# Side-chain edits in an antibody Fv designed against a 1,3-beta-glucan synthase regulator

Target, 1,3-beta-glucan synthase regulator: MADIQDLIDRLNSSSKHEIFWLGAADKSQISNLENALMLTFPEDFKVFLEKTGGGGVVEQEISGIEDNNALAEFGGTIFYDTNYCRKEYSLPDNLVVIYLKDDEVCWCIDTSKNNNGVVVSFDLFSKKIAKNLFPSFYDFFKEYVELRS

Starting Fv, numbered sequentially along each chain: VH: EVQLQESGPSLVKPSQTLSLTCSVTGDLVSSKEWSWIRKFPGNKLEYMGYIKKDGRAFYHPSLKSRISITRDTSKNQYYLQLNSVTTEDTATYYCASGDRRVWGAGTTVTVSS VL: DIVLTQSPATLSVTPGDSVSLSCRASQSVLYDLHWYQQKSHESPRLLIKYADIRISGIPSRFSGSGSGTDFTLSINSVETEDFGMYFCQQTRLFPYTFGGGTKLEIK

The predicted pose of the binder on its target:
């Protein structure tokens, strides 16, 4: 948690990649999104959205809240990406899409009681969780930054 | 069944532009990501770039100044343009689906004076 | 760029042998490592996605393992149709990259 800002600063300081953040999201917009998706985000992910709104490295963006409008229906928003995967790929109600890896997998935060905060890989083809990738959004974001710094 | 087929010249002179077409059947070009990949003599593969569902294209940094990937949804095709070619661009060029499951047969392009 | 190093460059075997092909990444790619077969005069064929998920229609003698930086493609009891080139590819960090390949040939 305390280190989310440090990771943002590390990524912003890198000259390797073009960086684009969607812009800080208000707590009320984060709450609107939680209500619309009928789940609760882990605290470290909320902090990330409050500071950046999502985004990151161009072409490898983390899903977020665009224009401080949690319910905007554009690709790359959490709202659109999660609902699209729910509709088209039977994404479980407890998963939130945070990274559209490619046409075959997406990476999600699991908000279920037994696995809360774990970042998982969901295979869009088999419609199953394929891997537990990271124990938290923070650990995901740490590696995201380390690979791109 | 999704099928991909490359078409274009087999011989291009240095400094010219290489233009290739990938014809897509069995799916809409607007519904998936599509890529261009080439294989050099000596079996080295290079991922040249891809076009996303929204039409934005992304390119290997070493090619970024001279490559273009575009599509035409009415013809259900996507395209590769590679400007200012040299003999080092001699390769077999493949179009492929973003999920890596479907590849064209490949087209060999020789760049020679 | 993430460099993938495949070893050995050439692997000569008799049909019926079991073999392992190595792919090592210059930095972690987690599970975002895929294996392809390419026979003479054919396009690449995806065998294994995401380190260890076999593609539908690929024979069960093919399997993948590993994570992070070290990955293995195993072929249990090589058949004559298996001879050709094998490539690994990472899709963790753009630009996506391929290994240099392993040639599987008859002894």
């Amino acid at each position: 948690m305390a280190d989310i800002q440090d990771l943002i600063d590390r990524l912003n300081s890198s000259s390797k990649h073009e960086i684009f953040w969607l812009g800080a999201a208000d707590k009320s917009q984060i709450s609107n999104l939680e209500n619309a998706l009928m789940l609760t985000f882990p605290e470290d992910f909320k902090v990330f959205l409050e500071k950046t709104g999502g985004g990151g490295v161009v072409e490898q963006e983390i899903s977020g809240i665009e224009d401080n409008n949690a319910l905007a229906e554009f690709g790359g928003t959490i709202f659109y990406d999660t609902n699209y995967c729910r509709k088209e790929y039977s994404l479980p109600d407890n998963l939130v899409v945070i990274y559209l890896k490619d046409d075959e997998v997406c990476w999600c935060i699991d908000t279920s009681k037994n696995n809360n905060g774990v970042v998982v890989s969901f295979d869009l083809f088999s419609k199953k969780i394929a891997k537990n990738l990271f124990p938290s959004f923070y650990d995901f974001f740490k590696e995201y930054v380390e690979l791109r710094s | 069944e999704v099928q991909l087929q490359e078409s274009g010249p087999s011989l291009v002179k240095p400094s010219q532009t290489l233009s290739l077409t990938c014809s897509v059947t069995g799916d809409l070009v607007s519904s998936k990501e599509w890529s261009w990949i080439r294989k050099f003599p000596g079996n080295k593969l290079e991922y040249m770039g891809y076009i996303k569902k929204d039409g934005r294209a992304f390119y290997h940094p070493s090619l970024k100044s001279r490559i273009s990937i575009t599509r035409d949804t009415s013809k259900n095709q996507y395209y590769l343009q590679l400007n200012s070619v040299t003999t080092e661009d001699t390769a077999t060029y493949y179009c492929a689906s973003g999920d890596r499951r479907v590849w064209g047969a490949g087209t060999t392009v020789t760049v020679s004076s | 760029d993430i460099v993938l190093t495949q070893s050995p460059a050439t692997l000569s075997v008799t049909p019926g042998d079991s073999v392992s092909l190595s792919c090592r990444a210059s930095q972690s790619v987690l599970y975002d490592l895929h294996w392809y077969q390419q026979k003479s005069h054919e396009s690449p064929r995806l065998l294994i996605k995401y380190a260890d998920i076999r593609i539908s229609g690929i024979p069960s003698r093919f399997s993948g393992s590993g994570s992070g930086t070290d990955f293995t493609l195993s072929i249990n009891s090589v058949e004559t149709e298996d001879f050709g080139m094998y490539f690994c590819q990472q899709t963790r960090l753009f630009p996506y990259t391929f290994g240099g390949g392993t040639k599987l040939e008859i002894k």

All structures and effects on binding were predicted in silico rather than measured.

## Step 1. Light D32Y

The light D32Y variant was assessed, and the predicted verdict was strongly detrimental relative to the starting design, which remained the reference. Light D32, in CDR-L1, had formed a salt bridge with target K101. With tyrosine there, the complex could not be modelled reliably. The edit removed the charge that complemented the lysine and added a bulky ring, and either change may have been responsible.

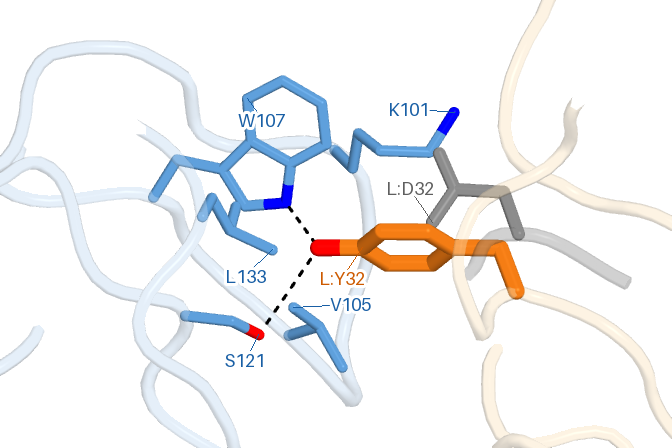
Light D32Y near target K101, V105 and W107, with the old side chain in gray, the new one in orange and target residues in blue. Throughout, dashed lines are the polar contacts of just the one model drawn; a bond that most other predictions lack is treated as absent in the text.

## Step 2. Light K49V+Y50I

Predicted affinity following light K49V+Y50I decreased sharply against the reference. Light K49, a framework residue, had made salt bridges with target E104 and D123. Light Y50, in CDR-L2, had hydrogen-bonded to target D102 and rested against E104 and V105. No dependable binding geometry emerged for the variant. Aliphatic side chains can supply neither the charge nor the hydroxyl suited to this acidic patch, although the cost could not be divided between the two edits.

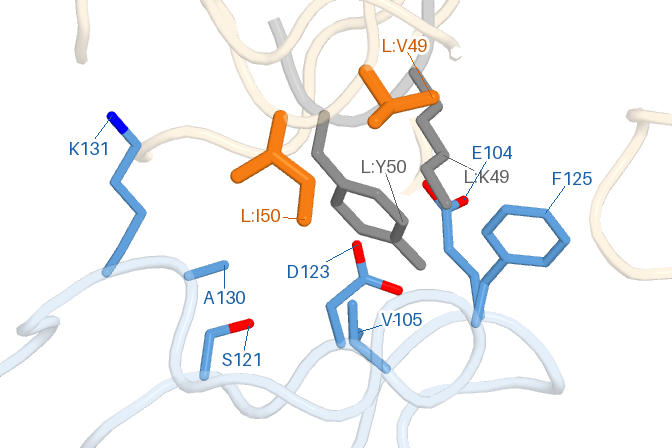
Light K49V+Y50I, with target E104, V105, D123 and K131.

## Step 3. Light L30H

With light L30H, modelled binding worsened. The CDR-L1 leucine had lain against target W107, F134 and E143. Histidine kept the contacts with F134 and E143 and added hydrogen bonds to E143 and the backbone of target L133, but it lost W107. The new polar bonds apparently did not make up for removing a hydrophobic side chain from an aromatic surface.

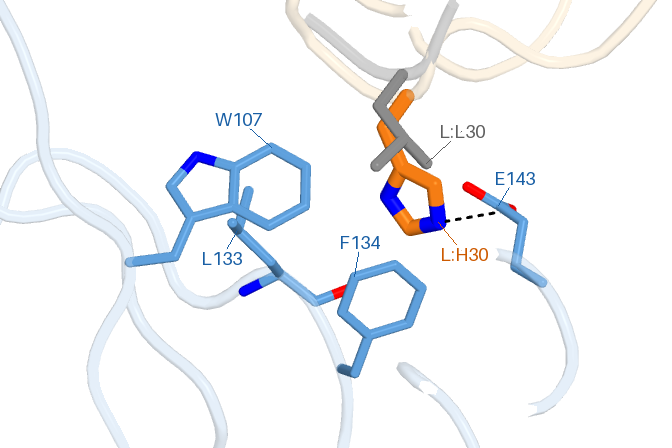
Light L30H among target W107, L133, F134 and E143.

## Step 4. Light F94D

The binder with light F94D was predicted to underperform the reference. Light F94, in CDR-L3, had only grazed target Q60, and the aspartate made similarly faint contact with Q60 and E59. Such marginal contacts explained little. A carboxylate near target E59 may have been unfavorable, or the ring may have helped to shape the binder's own loop.

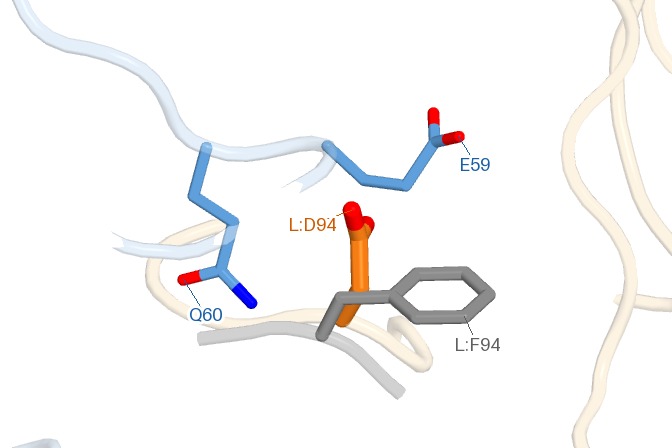
Light F94D beside target E59 and Q60.

## Step 5. Light L93N

The light L93N variant, modelled with the target, appeared to be a weaker binder. Light L93, in CDR-L3, had packed against R148 on the target's C-terminal helix, whereas the asparagine variant could not be placed on the target with certainty. Leucine can cover the aliphatic stem of an arginine, a role for which a polar amide was probably less suited.

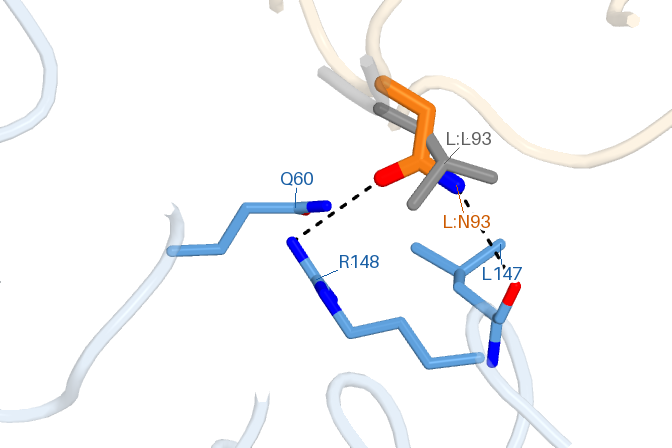
Light L93N, with target Q60, L147 and R148.

## Step 6. Light I53E+R92T

If tested, light I53E+R92T would be expected to come out far ahead of the reference. In CDR-L2, light I53 had only brushed target D123 and A130. The glutamate formed a salt bridge with target K131, although it also lay near the like-charged D123. In CDR-L3, light R92 had contacted target W107 and L147 and paired with E143, but sat close to the positive R148. Threonine gave up these interactions and only skimmed target K101, L147 and R148.

Nearby, light L93 gained contact with target L147, while light Y50 gained a backbone hydrogen bond to target K131 and lost its packing against E104. The new ion pair and relief of repulsion from R148 were both plausible causes, but neither edit was examined alone. Both were carried forward in the new reference.

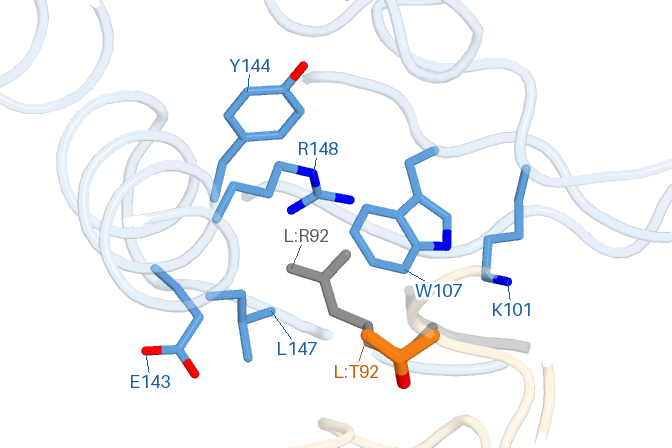
Light R92T, with target K101, W107, E143, L147 and R148.

## Step 7. Heavy L28S

Evaluation of heavy L28S returned a predicted verdict of inconsequential. Neither leucine nor serine at this CDR-H1 position made lasting contact with the target, consistent with a site outside the interface. The edit was not retained.

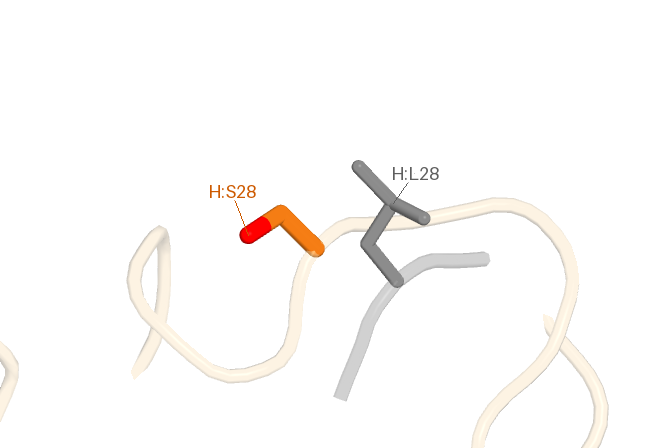
Heavy L28S, with no target residue near enough to be shown.

## Step 8. Heavy E33D

Computed affinity increased following heavy E33D, and the variant became the reference. Both residues at this CDR-H1 position packed against target D103 and made a backbone hydrogen bond with it, despite the like charges. The differences lay elsewhere: heavy K32 gained contact with D103, and heavy R56 switched its salt bridge from target E59 to E61. The shorter side chain may have let the neighboring residues settle more favorably against the target's acidic loops.

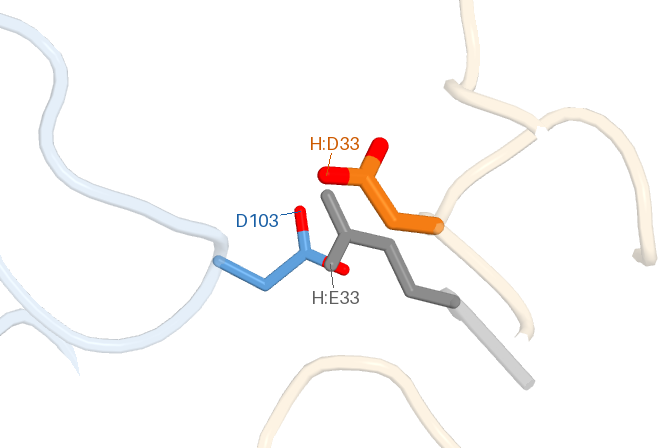
Heavy E33D beside target D103.

## Step 9. Light T92P

For light T92P, the prediction was that binding worsened greatly. The threonine had made only light contact with target Q60, K101, L147 and R148. Proline packed against L147 and made a backbone hydrogen bond with R148, and light Q27 gained a hydrogen bond to the L147 backbone. However, the salt bridge from heavy R100 to target E104 disappeared, as did the packing of light D32 on target K101 and of light L93 on target R148. Proline's rigid backbone may have reshaped CDR-L3 at the expense of the wider interface.

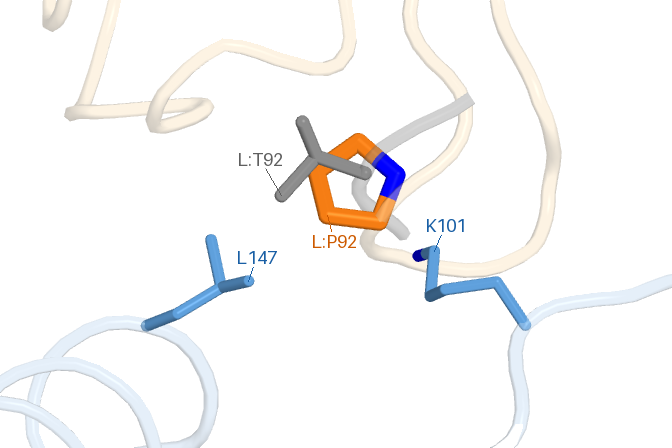
Light T92P, with target K101 and L147.

## Step 10. Heavy F58N

The binder with heavy F58N fell well short of the reference in predicted binding. Both side chains at this CDR-H2 position lay against target E59, but the variant lost the salt bridge between heavy R56 and target E61. The broad phenyl ring may have supported this target loop in a way that the smaller amide could not.

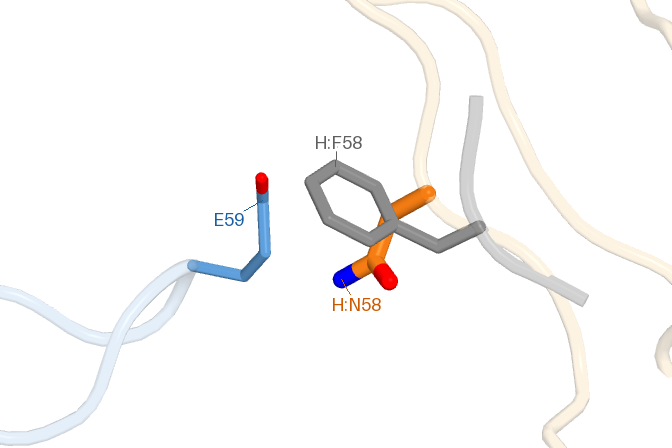
Heavy F58N against target E59.

## Step 11. Light L30V

In the modelled complex, light L30V seemed to be a much weaker binder. Leucine in the reference reached target W107, F134, E143 and L147, whereas valine reached only the aromatic pair. Light S28 gained a hydrogen bond to E143, but heavy K32 lost contact with target D103 and heavy R56 lost its bridge to target E61. Taken with step 3, this suggested that the site required leucine's reach as well as its hydrophobicity.

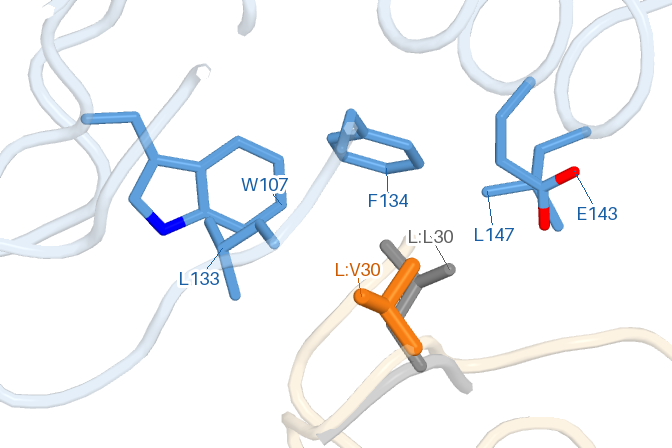
Light L30V among target W107, F134, E143 and L147.

## Step 12. Heavy R56T+R101F

Heavy R56T+R101F was expected to finish far behind the reference. Heavy R56, in CDR-H2, had paired with target E61, while heavy R101, in CDR-H3, had paired with target E104 and lain against F125. Neither replacement kept a persistent target contact. Salt bridges from heavy R100 to target D102 and from light D32 to target K101 were also lost. Removing two positive charges facing acidic loops was the likely cause, though their separate contributions were unresolved.

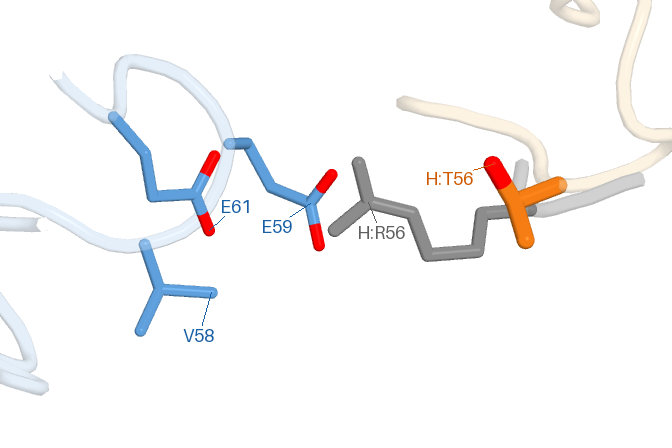
Heavy R56T, with target V58, E59 and E61.

## Step 13. Light Y96E

Under light Y96E, predicted binding improved, and the edit was carried forward. Neither residue at this CDR-L3 position contacted the target consistently, so the effect was presumably indirect. Light Y50 regained its packing against target E104, and light F94 came to rest on target E59. Conversely, heavy R100 lost its salt bridge with E104, and heavy D99 approached that like-charged residue. These mixed changes did not clearly account for the gain.

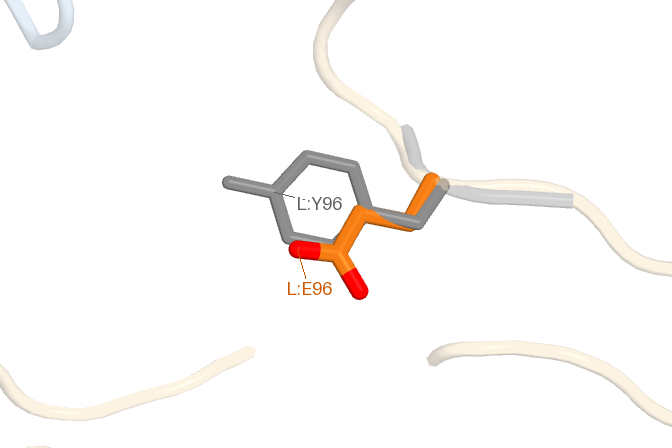
Light Y96E, with no target residue close enough to be drawn.

## Step 14. Light F94I

The binder with light F94I was computed to underperform the reference by a wide margin. Phenylalanine had packed against target E59. Isoleucine contacted both E59 and Q60, and light Q27 gained a hydrogen bond to the backbone of target L147, so lost contacts did not explain the result. Since aspartate had also fared worse in step 4, the flat aromatic ring itself may have mattered.

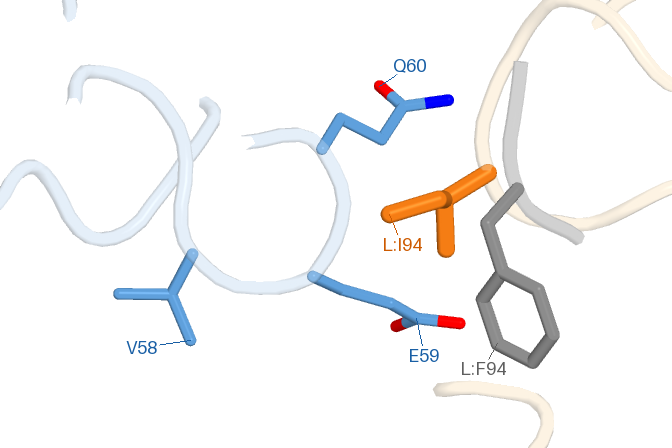
Light F94I, with target V58, E59 and Q60.

## Final design and target preferences

The best design was that of step 13, combining heavy E33D with light I53E+R92T+Y96E. It was predicted to bind far better than the starting Fv, with a confidently modelled interface.

Final sequence: VH: EVQLQESGPSLVKPSQTLSLTCSVTGDLVSSKDWSWIRKFPGNKLEYMGYIKKDGRAFYHPSLKSRISITRDTSKNQYYLQLNSVTTEDTATYYCASGDRRVWGAGTTVTVSS VL: DIVLTQSPATLSVTPGDSVSLSCRASQSVLYDLHWYQQKSHESPRLLIKYADERISGIPSRFSGSGSGTDFTLSINSVETEDFGMYFCQQTTLFPETFGGGTKLEIK

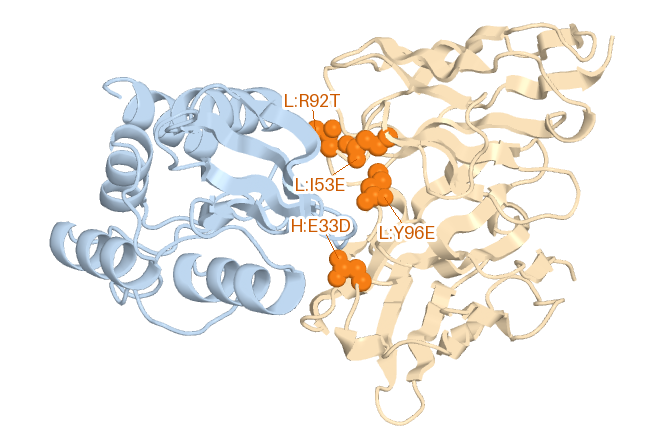
The final complex, with the target in pale blue, the binder in pale orange and the side chains that differ from the start as orange spheres.

The predictions favored charge complementarity across much of the site. Heavy K53, R56, R100 and R101 and light K49 met the acidic target residues D103, E61, D102, E104 and D123, with light Y50 adding a hydrogen bond to D102. Light D32 paired with target K101, and light D52 and E53 with target K131. Of these, heavy K53 and R100 and light D52 were never varied, and the others, except light D32, were changed only in pairs.

The packing positions favored particular shapes: leucine at light 30 against target W107, F134 and L147, leucine at light 93 against target L147 and R148, and phenylalanine at heavy 58 and light 94 beside target E59. Aspartate was preferred to glutamate at heavy 33, glutamate to tyrosine at light 96, and threonine to proline at light 92.

The predictions argued against neutralizing the salt-bridging residues, shortening the packing residues or making them polar, and placing proline at light 92. Added local hydrogen bonds did not rescue variants that gave up hydrophobic packing or contacts elsewhere in the interface.